# Nanobody substitutions against holo-[acyl-carrier-protein] synthase

The starting design is a 123-residue nanobody modelled against holo-[acyl-carrier-protein] synthase from Verrucomicrobiae, where it sits on the end of a helix and the loop that follows. All structures and binding outcomes here are computed, not measured.

Target sequence: MIFGTGIDIIDVARIGRVHSRWGEKFLNKFLRPDEIKYCQQQADPSPSIAARFAGKEAVSKAFGTGIGEKLNWHDLEIVHHERGRPMVRLHGKAKVLLMELGGKSVHISLSHSDGQAAAMAVLEG

Starting nanobody: QVQLVETGGGLVQAGGSLRLSCVASGGISSIFNVGWFRQAPGKERDFVAGITWRDDRPYYQDSVKGRFTISRDNAKNTVYLQMNSLKPEDTAVYYCKAYLGGYRGGVALYAVWGRGTLVTVSS

Folding the sequences together gives this model.
Amino acid sequence: MIFGTGIDIIDVARIGRVHSRWGEKFLNKFLRPDEIKYCQQQADPSPSIAARFAGKEAVSKAFGTGIGEKLNWHDLEIVHHERGRPMVRLHGKAKVLLMELGGKSVHISLSHSDGQAAAMAVLEG
Amino acid sequence: QVQLVETGGGLVQAGGSLRLSCVASGGISSIFNVGWFRQAPGKERDFVAGITWRDDRPYYQDSVKGRFTISRDNAKNTVYLQMNSLKPEDTAVYYCKAYLGGYRGGVALYAVWGRGTLVTVSS
């Protein structure tokens, strides 16, 4: 059963400008260490950073909470499996929230084009 | 009103095992989920494991996965936490928490806590 859905779209260039201005201080606000490492290994990290921002926003909307007291940025980790498919690993408060909602799993899809990154999330239960 | 009583705590050597019990009574038909939480001295309560009341779906925090097993006996209205391969860092007061009324489209969750049971794991 689908318990919730979320979608988010973000401007890659805007993410790039904020990253240029604030550096790792910006990344540390919403990415976990392994996510930062992954993004920094890309020739242009801005699309990967933007996709993860949009992904975490979409997941927070699928939970119905947004990012806040019940669900923080670092409680979510976007990882890539052996076939390159993005997945969400839940940590800390996100695991509690999944249990409290009686949810089974969270699914995501990420995409980007010339100027935008988009993400969708489905909370399955 | 739902009441929860935890039992089974005690002192155990590292590597040992304990089984905690959480017995629910009162308006148990309103229980949606039950979770186990723990609080070490000077720390906040941390999630350990949870189980859905209807279909017994388990949830585990990473630090206990593979070592702890949550289960339920419907006939006894009891949730168990089997704790194996215990470590000194598992030392805490363990609380069960019942979630009542279910969550549906932003409906507020209601919850009750048990009194807790102390688990001490010596090295």

Numbering runs sequentially along each chain, with no antibody scheme. On the helix, binder Phe47 lies against target Val96 and Met99, binder Asn33 hydrogen-bonds to the Met99 backbone, and binder Tyr99 contacts Met99 and hydrogen-bonds to target Glu100. Binder Tyr60 and Asp62 engage target Lys95. Binder Tyr59 spans helix and loop, while binder Phe32 and Arg57 meet the loop at target Gly102.

## Round 1: Y59L

With Y59L, the modelled interaction gets weaker. The CDR2 tyrosine covers target Leu98, Met99, Gly102 and Gly103 and hydrogen-bonds to the Gly103 backbone. Leucine, shorter and without a hydroxyl, reaches only target Lys95 and Met99. The pose shifts, and binder Arg57 and Tyr99 lose their hydrogen bonds too. The tyrosine stays.

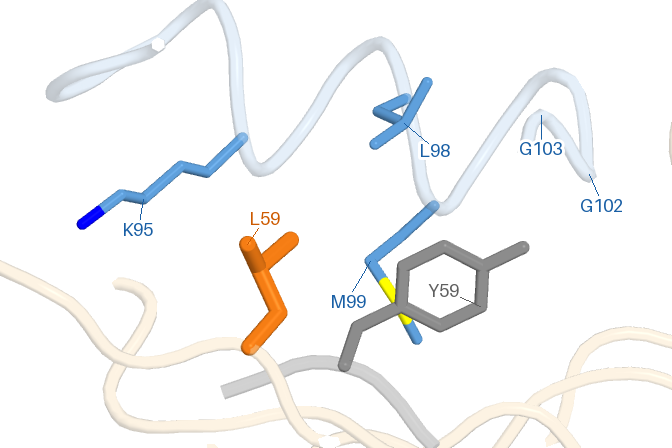
Y59L with target Lys95, Leu98, Met99, Gly102 and Gly103, showing the old side chain in gray, the new in orange and the target in blue. Each close-up shows one of several predicted models, with close polar atoms joined by dashes; the description keeps to bonds found in a majority of the models.

## Round 2: F32Y

F32Y leaves predicted affinity about the same and is not kept. In CDR1, Phe32 rests against target Leu101 and Gly102, whereas tyrosine only grazes target Glu100. The original packing therefore seems to contribute little.

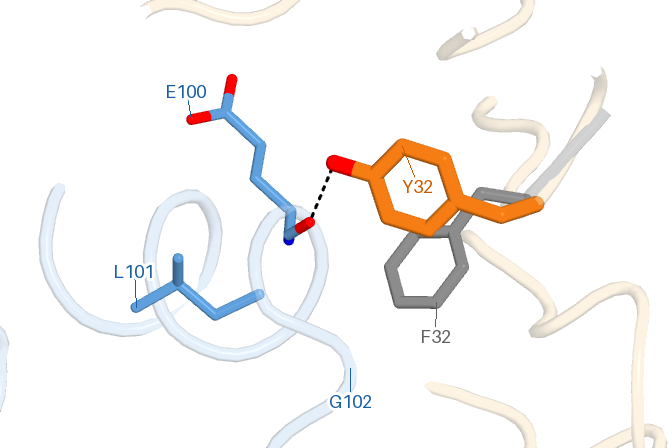
F32Y beside target Glu100, Leu101 and Gly102.

## Round 3: G35I+Y59D

G35I+Y59D comes out far behind in the prediction, and the nanobody can no longer be placed reliably. Isoleucine adds bulk where binder Gly35 just reaches target Met99, while aspartate replaces the ring of binder Tyr59 with a short, charged group. Either could be responsible, and both are dropped.

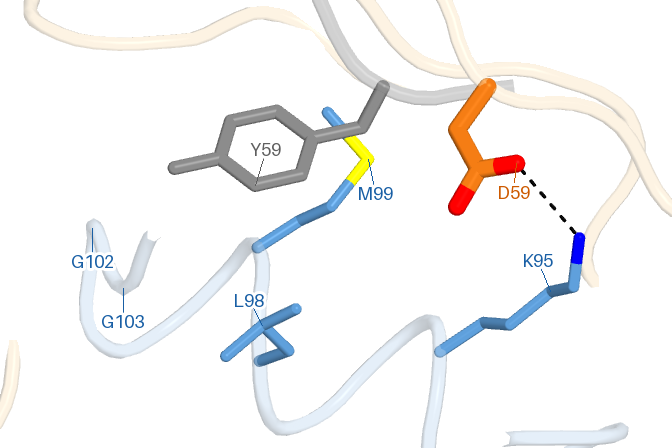
Y59D with target Lys95, Leu98, Met99, Gly102 and Gly103.

## Round 4: T52N

T52N is expected to enhance affinity and gives the best design so far. In CDR2, Thr52 only brushes target Gly102, and asparagine has no consistent contact, so the benefit may be indirect.

Binder Phe37 now meets target Met99, binder Gln61 hydrogen-bonds to the backbone of target Gly92, and binder Lys97 forms a salt bridge with target Glu100. These gains may outweigh the lost packing of binder Phe32 and Tyr59 against target Leu101 and Gly102, respectively.

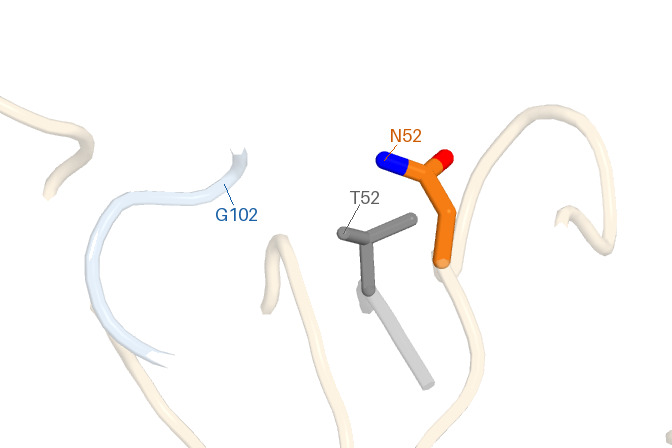
T52N near target Gly102.

## Round 5: N33A+Y99F

The modelled interaction gets stronger with N33A+Y99F, and both join T52N in the best design so far. In CDR1, Ala33 gives up the hydrogen bond to the backbone of target Met99 but still lies against that residue. In CDR3, Phe99 loses the hydroxyl's bond to target Glu100 and extends its packing from Met99 and Glu100 to target Val96.

The pose shifts, and the contacts gained in round 4 disappear. Instead, binder Asn52 hydrogen-bonds to the Met99 backbone, the backbone of binder Ala108 bonds to Glu100, and binder Phe47 reaches target Lys95. Less polar side chains plausibly suit this hydrophobic patch, though neither substitution can be credited alone.

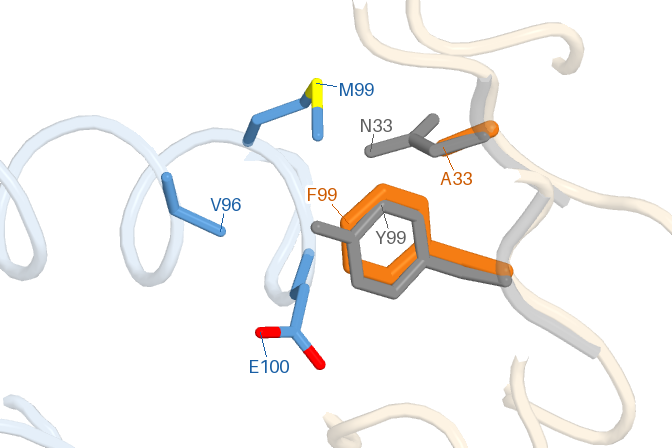
N33A+Y99F with target Val96, Met99 and Glu100, the old binder laid onto the new pose.

## Round 6: G106P+V107R

G106P+V107R is expected to reduce affinity sharply and is discarded. In CDR3, proline skims target Glu100 and Leu101 much as glycine does. Arginine trades valine's packing against Glu100 for glancing contact with target Phe63, Glu100 and Leu101, forming no salt bridge. Binder Asn52 and Ala108 lose their hydrogen bonds, perhaps because added rigidity or bulk disturbs the loop.

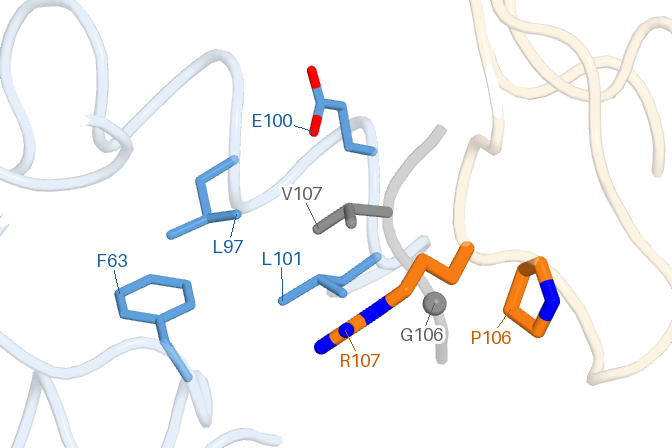
G106P+V107R with target Phe63, Leu97, Glu100 and Leu101.

## Round 7: Y59R

Y59R falls far behind the best design so far in the prediction. Binder Tyr59 lies over target Leu98 and Met99 and bonds to the backbone of target Gly103, whereas the variant finds no dependable placement. Arginine can donate hydrogen bonds, but its flexible, charged chain probably cannot replace the ring.

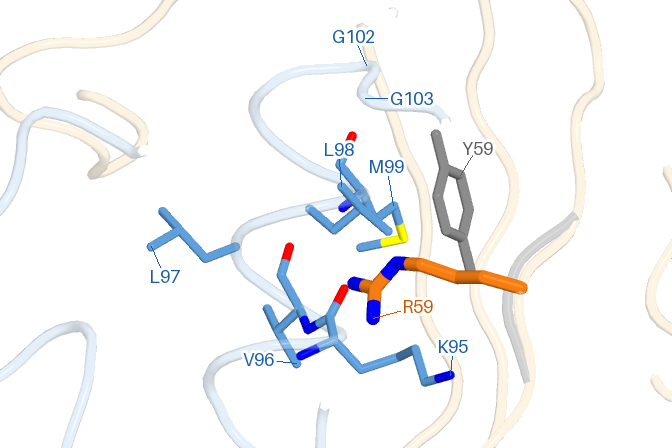
Y59R laid onto the earlier design's pose, with target Lys95 through Met99, Gly102 and Gly103.

## Round 8: Y59E

Y59E makes the modelled interaction much weaker, leaving the binding geometry uncertain. Glutamate would put a charge against target Leu98 and Met99, and it cannot donate a hydrogen bond as tyrosine can. With both charges faring poorly, the likely common cause is the loss of binder Tyr59, which is retained.

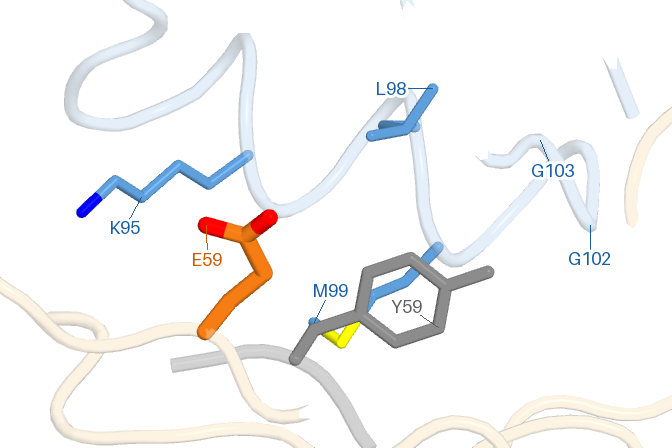
Y59E with target Lys95, Leu98, Met99, Gly102 and Gly103.

## Round 9: G50D

A large drop in predicted affinity follows G50D, which is set aside. In CDR2, Gly50 makes faint contact with target Met99, and the variant yields no convincing complex. Aspartate may crowd the methionine or bury a charge beside it.

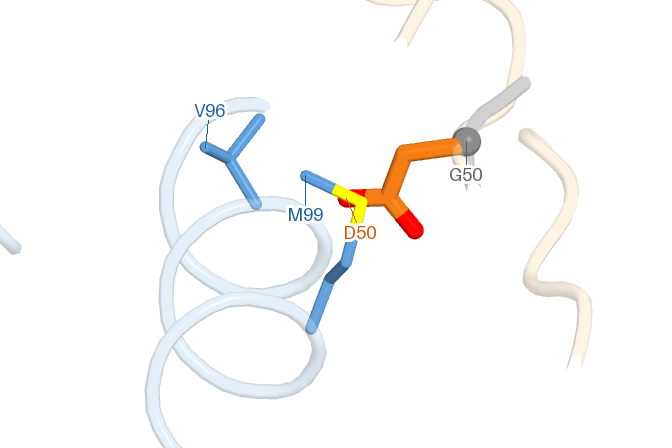
G50D laid onto the earlier design's pose, with target Val96 and Met99.

## Round 10: F32Y+G50P

F32Y+G50P comes out far behind in the prediction and is not carried forward. In the best design so far, binder Phe32 leans on target Glu100 and binder Gly50 borders target Met99; the variant has no trustworthy pose. F32Y alone is neutral in round 2, although in a different background, so suspicion falls on proline, which restricts the backbone.

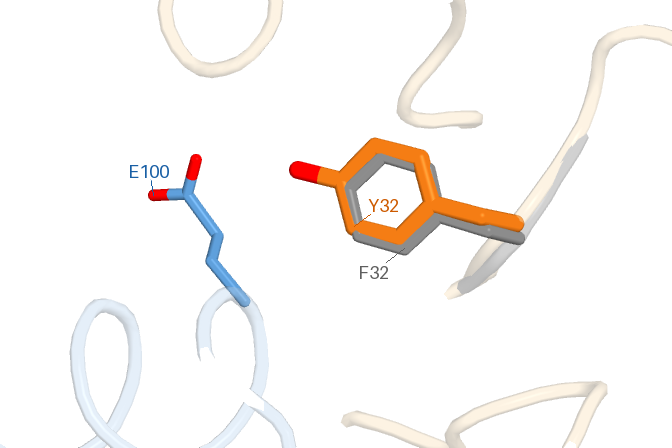
F32Y laid onto the earlier design's pose, with target Glu100.

## Round 11: Y59I

With Y59I, the modelled interaction gets much weaker, so tyrosine stays. No reliable arrangement replaces its contacts with target Leu98, Met99 and Gly103. Like leucine, isoleucine is nonpolar but lacks the ring and hydroxyl, suggesting that hydrophobicity alone is insufficient here.

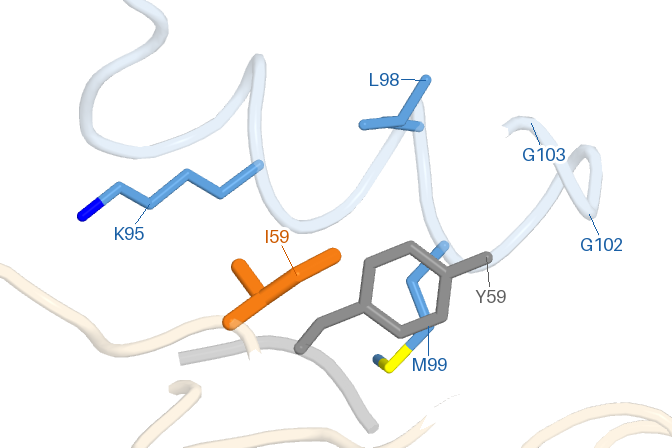
Y59I with target Lys95, Leu98, Met99, Gly102 and Gly103.

## Round 12: A108V

A108V is expected to reduce affinity greatly and is dropped. In CDR3, Ala108 hydrogen-bonds through its backbone to target Glu100, while valine holds no lasting target contact. Valine has the same backbone groups, so its branched side chain may keep them out of position.

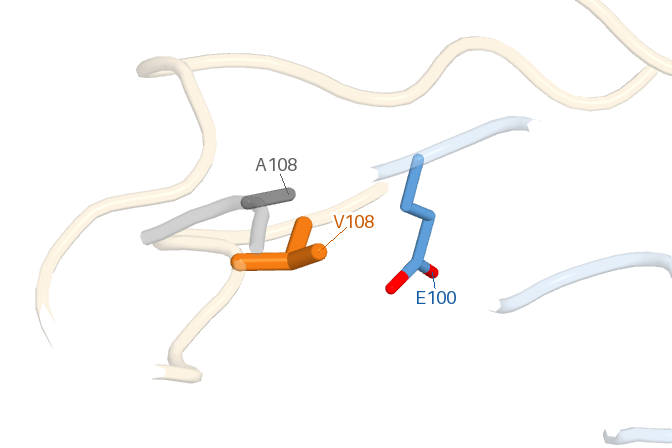
A108V near target Glu100.

## Round 13: F32K

F32K comes out about level in the prediction and is not adopted. Lysine only brushes target Glu100, where the phenylalanine packs, and forms no salt bridge. Binder Asn52 gains contact with target Gly102. As in round 2, packing from binder position 32 appears dispensable.

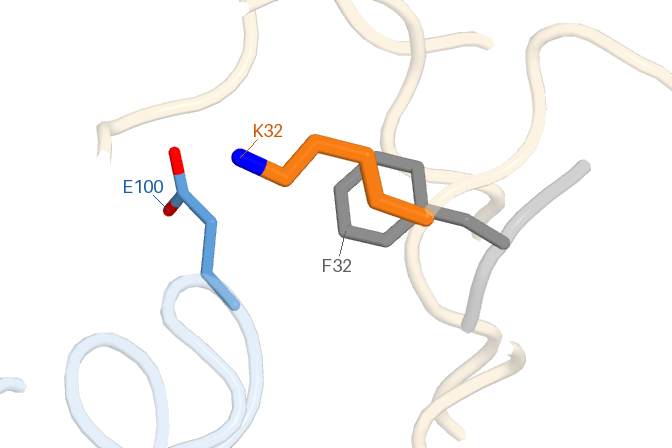
F32K near target Glu100.

## Round 14: I51A+N52K

I51A+N52K weakens the modelled interaction severely, and neither is kept. Binder Ile51 scarcely reaches target Met99, while binder Asn52 bonds to that residue's backbone. The variant cannot be positioned with confidence. Alanine may remove support beneath CDR2, or lysine may be too long for that bond; the pair does not separate these effects.

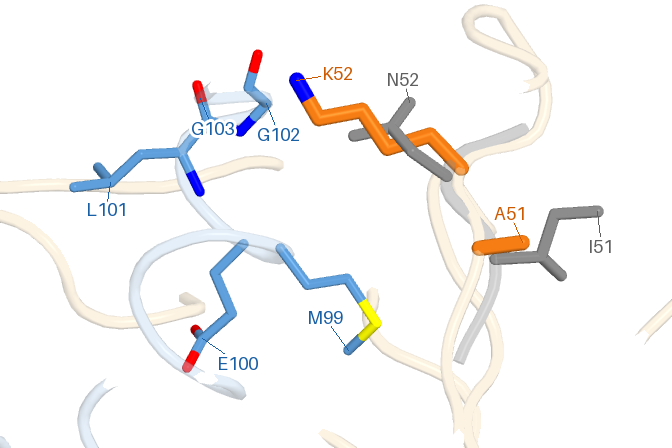
I51A+N52K laid onto the earlier design's pose, with target Met99 through Gly103.

## Round 15: G50A

G50A lands far behind in the prediction, so glycine stays. Adding just a methyl group near target Met99 leaves the nanobody without a well-defined pose. Since alanine, aspartate and the proline-containing variant all fare poorly, limited space or a need for glycine's flexibility is a likelier explanation than charge.

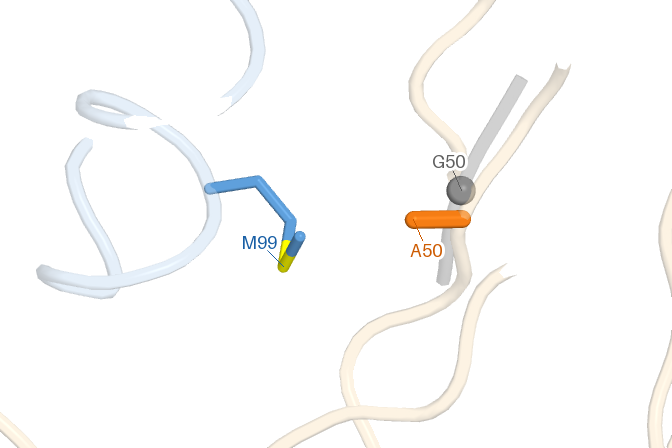
G50A beside target Met99.

## Round 16: D55N

D55N comes out ahead in the prediction and enters the best design so far. In CDR2, Asp55 has no persistent target contact, but asparagine hydrogen-bonds to the backbone of target Gly102. Binder Arg57 also gains packing against target Gly103. An amide can donate to a backbone carbonyl where a carboxylate cannot, which plausibly explains the gain.

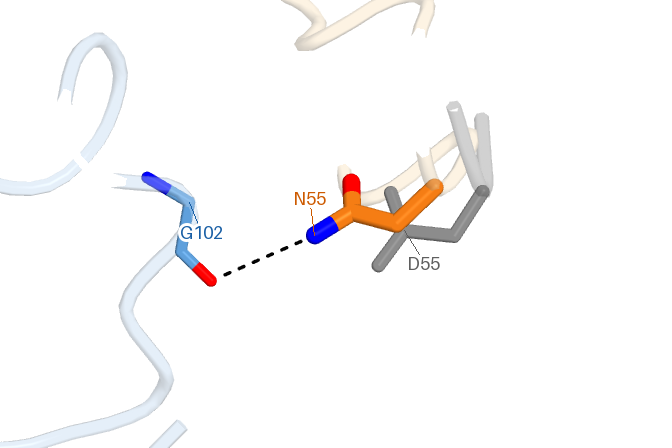
D55N beside target Gly102.

## Round 17: G50S

G50S is expected to reduce affinity substantially and is discarded. The light touch of binder Gly50 on target Met99 gives way to an uncertain pose. Even a small polar side chain seems unwelcome, consistent with a need for glycine itself.

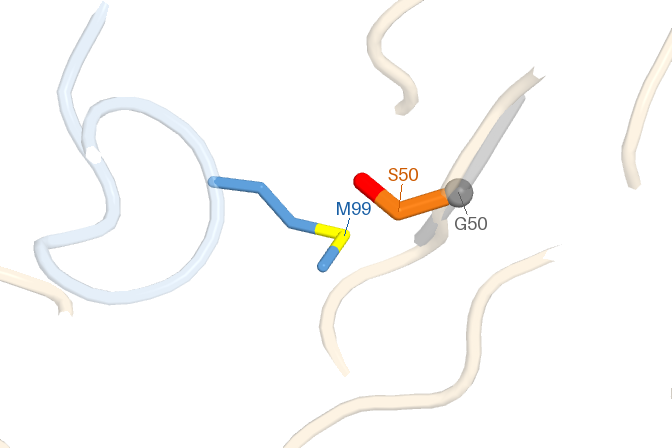
G50S laid onto the earlier design's pose, with target Met99.

## The final design

The best design overall carries N33A+T52N+D55N+Y99F. It comes out far ahead of the start in the prediction, with a confidently modelled interface.

Final nanobody: QVQLVETGGGLVQAGGSLRLSCVASGGISSIFAVGWFRQAPGKERDFVAGINWRNDRPYYQDSVKGRFTISRDNAKNTVYLQMNSLKPEDTAVYYCKAFLGGYRGGVALYAVWGRGTLVTVSS

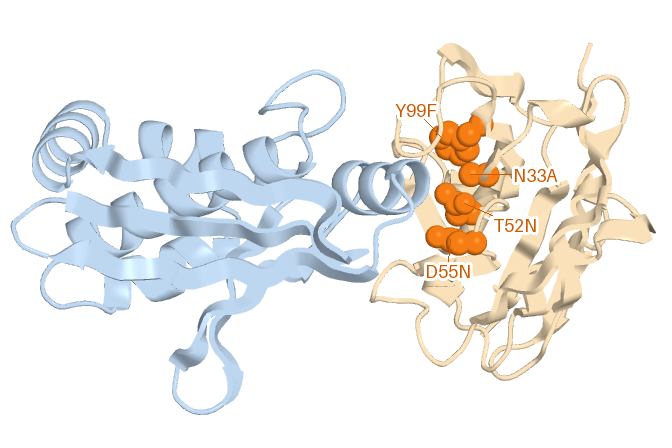
The final complex, with the target pale blue, the binder pale orange and the side chains that differ from the start as orange spheres.

## What this target wants from a binder

The predictions favor a largely nonpolar surface around target Val96 and Met99, supplied by binder Ala33, Phe37, Phe47 and Phe99. Beside it, they favor tyrosine at binder position 59, which both covers target Leu98 and Met99 and bonds to the backbone of target Gly103, and glycine at binder position 50.

Where the helix ends, they favor hydrogen-bond donors facing the target backbone: binder Asn52 at target Met99, and binder Asn55 and Arg57 at target Gly102. In CDR3, Val107 rests against target Lys70 and Glu100, and the small Ala108 offers its backbone to Glu100. Binder Asp62 adds a salt bridge, now with target Arg89. Binder position 32 accepts tyrosine or lysine without predicted gain.

The changes to avoid, by these predictions, are aliphatic or charged replacements for binder Tyr59, a side chain at binder position 50, and valine at binder position 108. G106P+V107R and I51A+N52K are also disfavored, though only as pairs.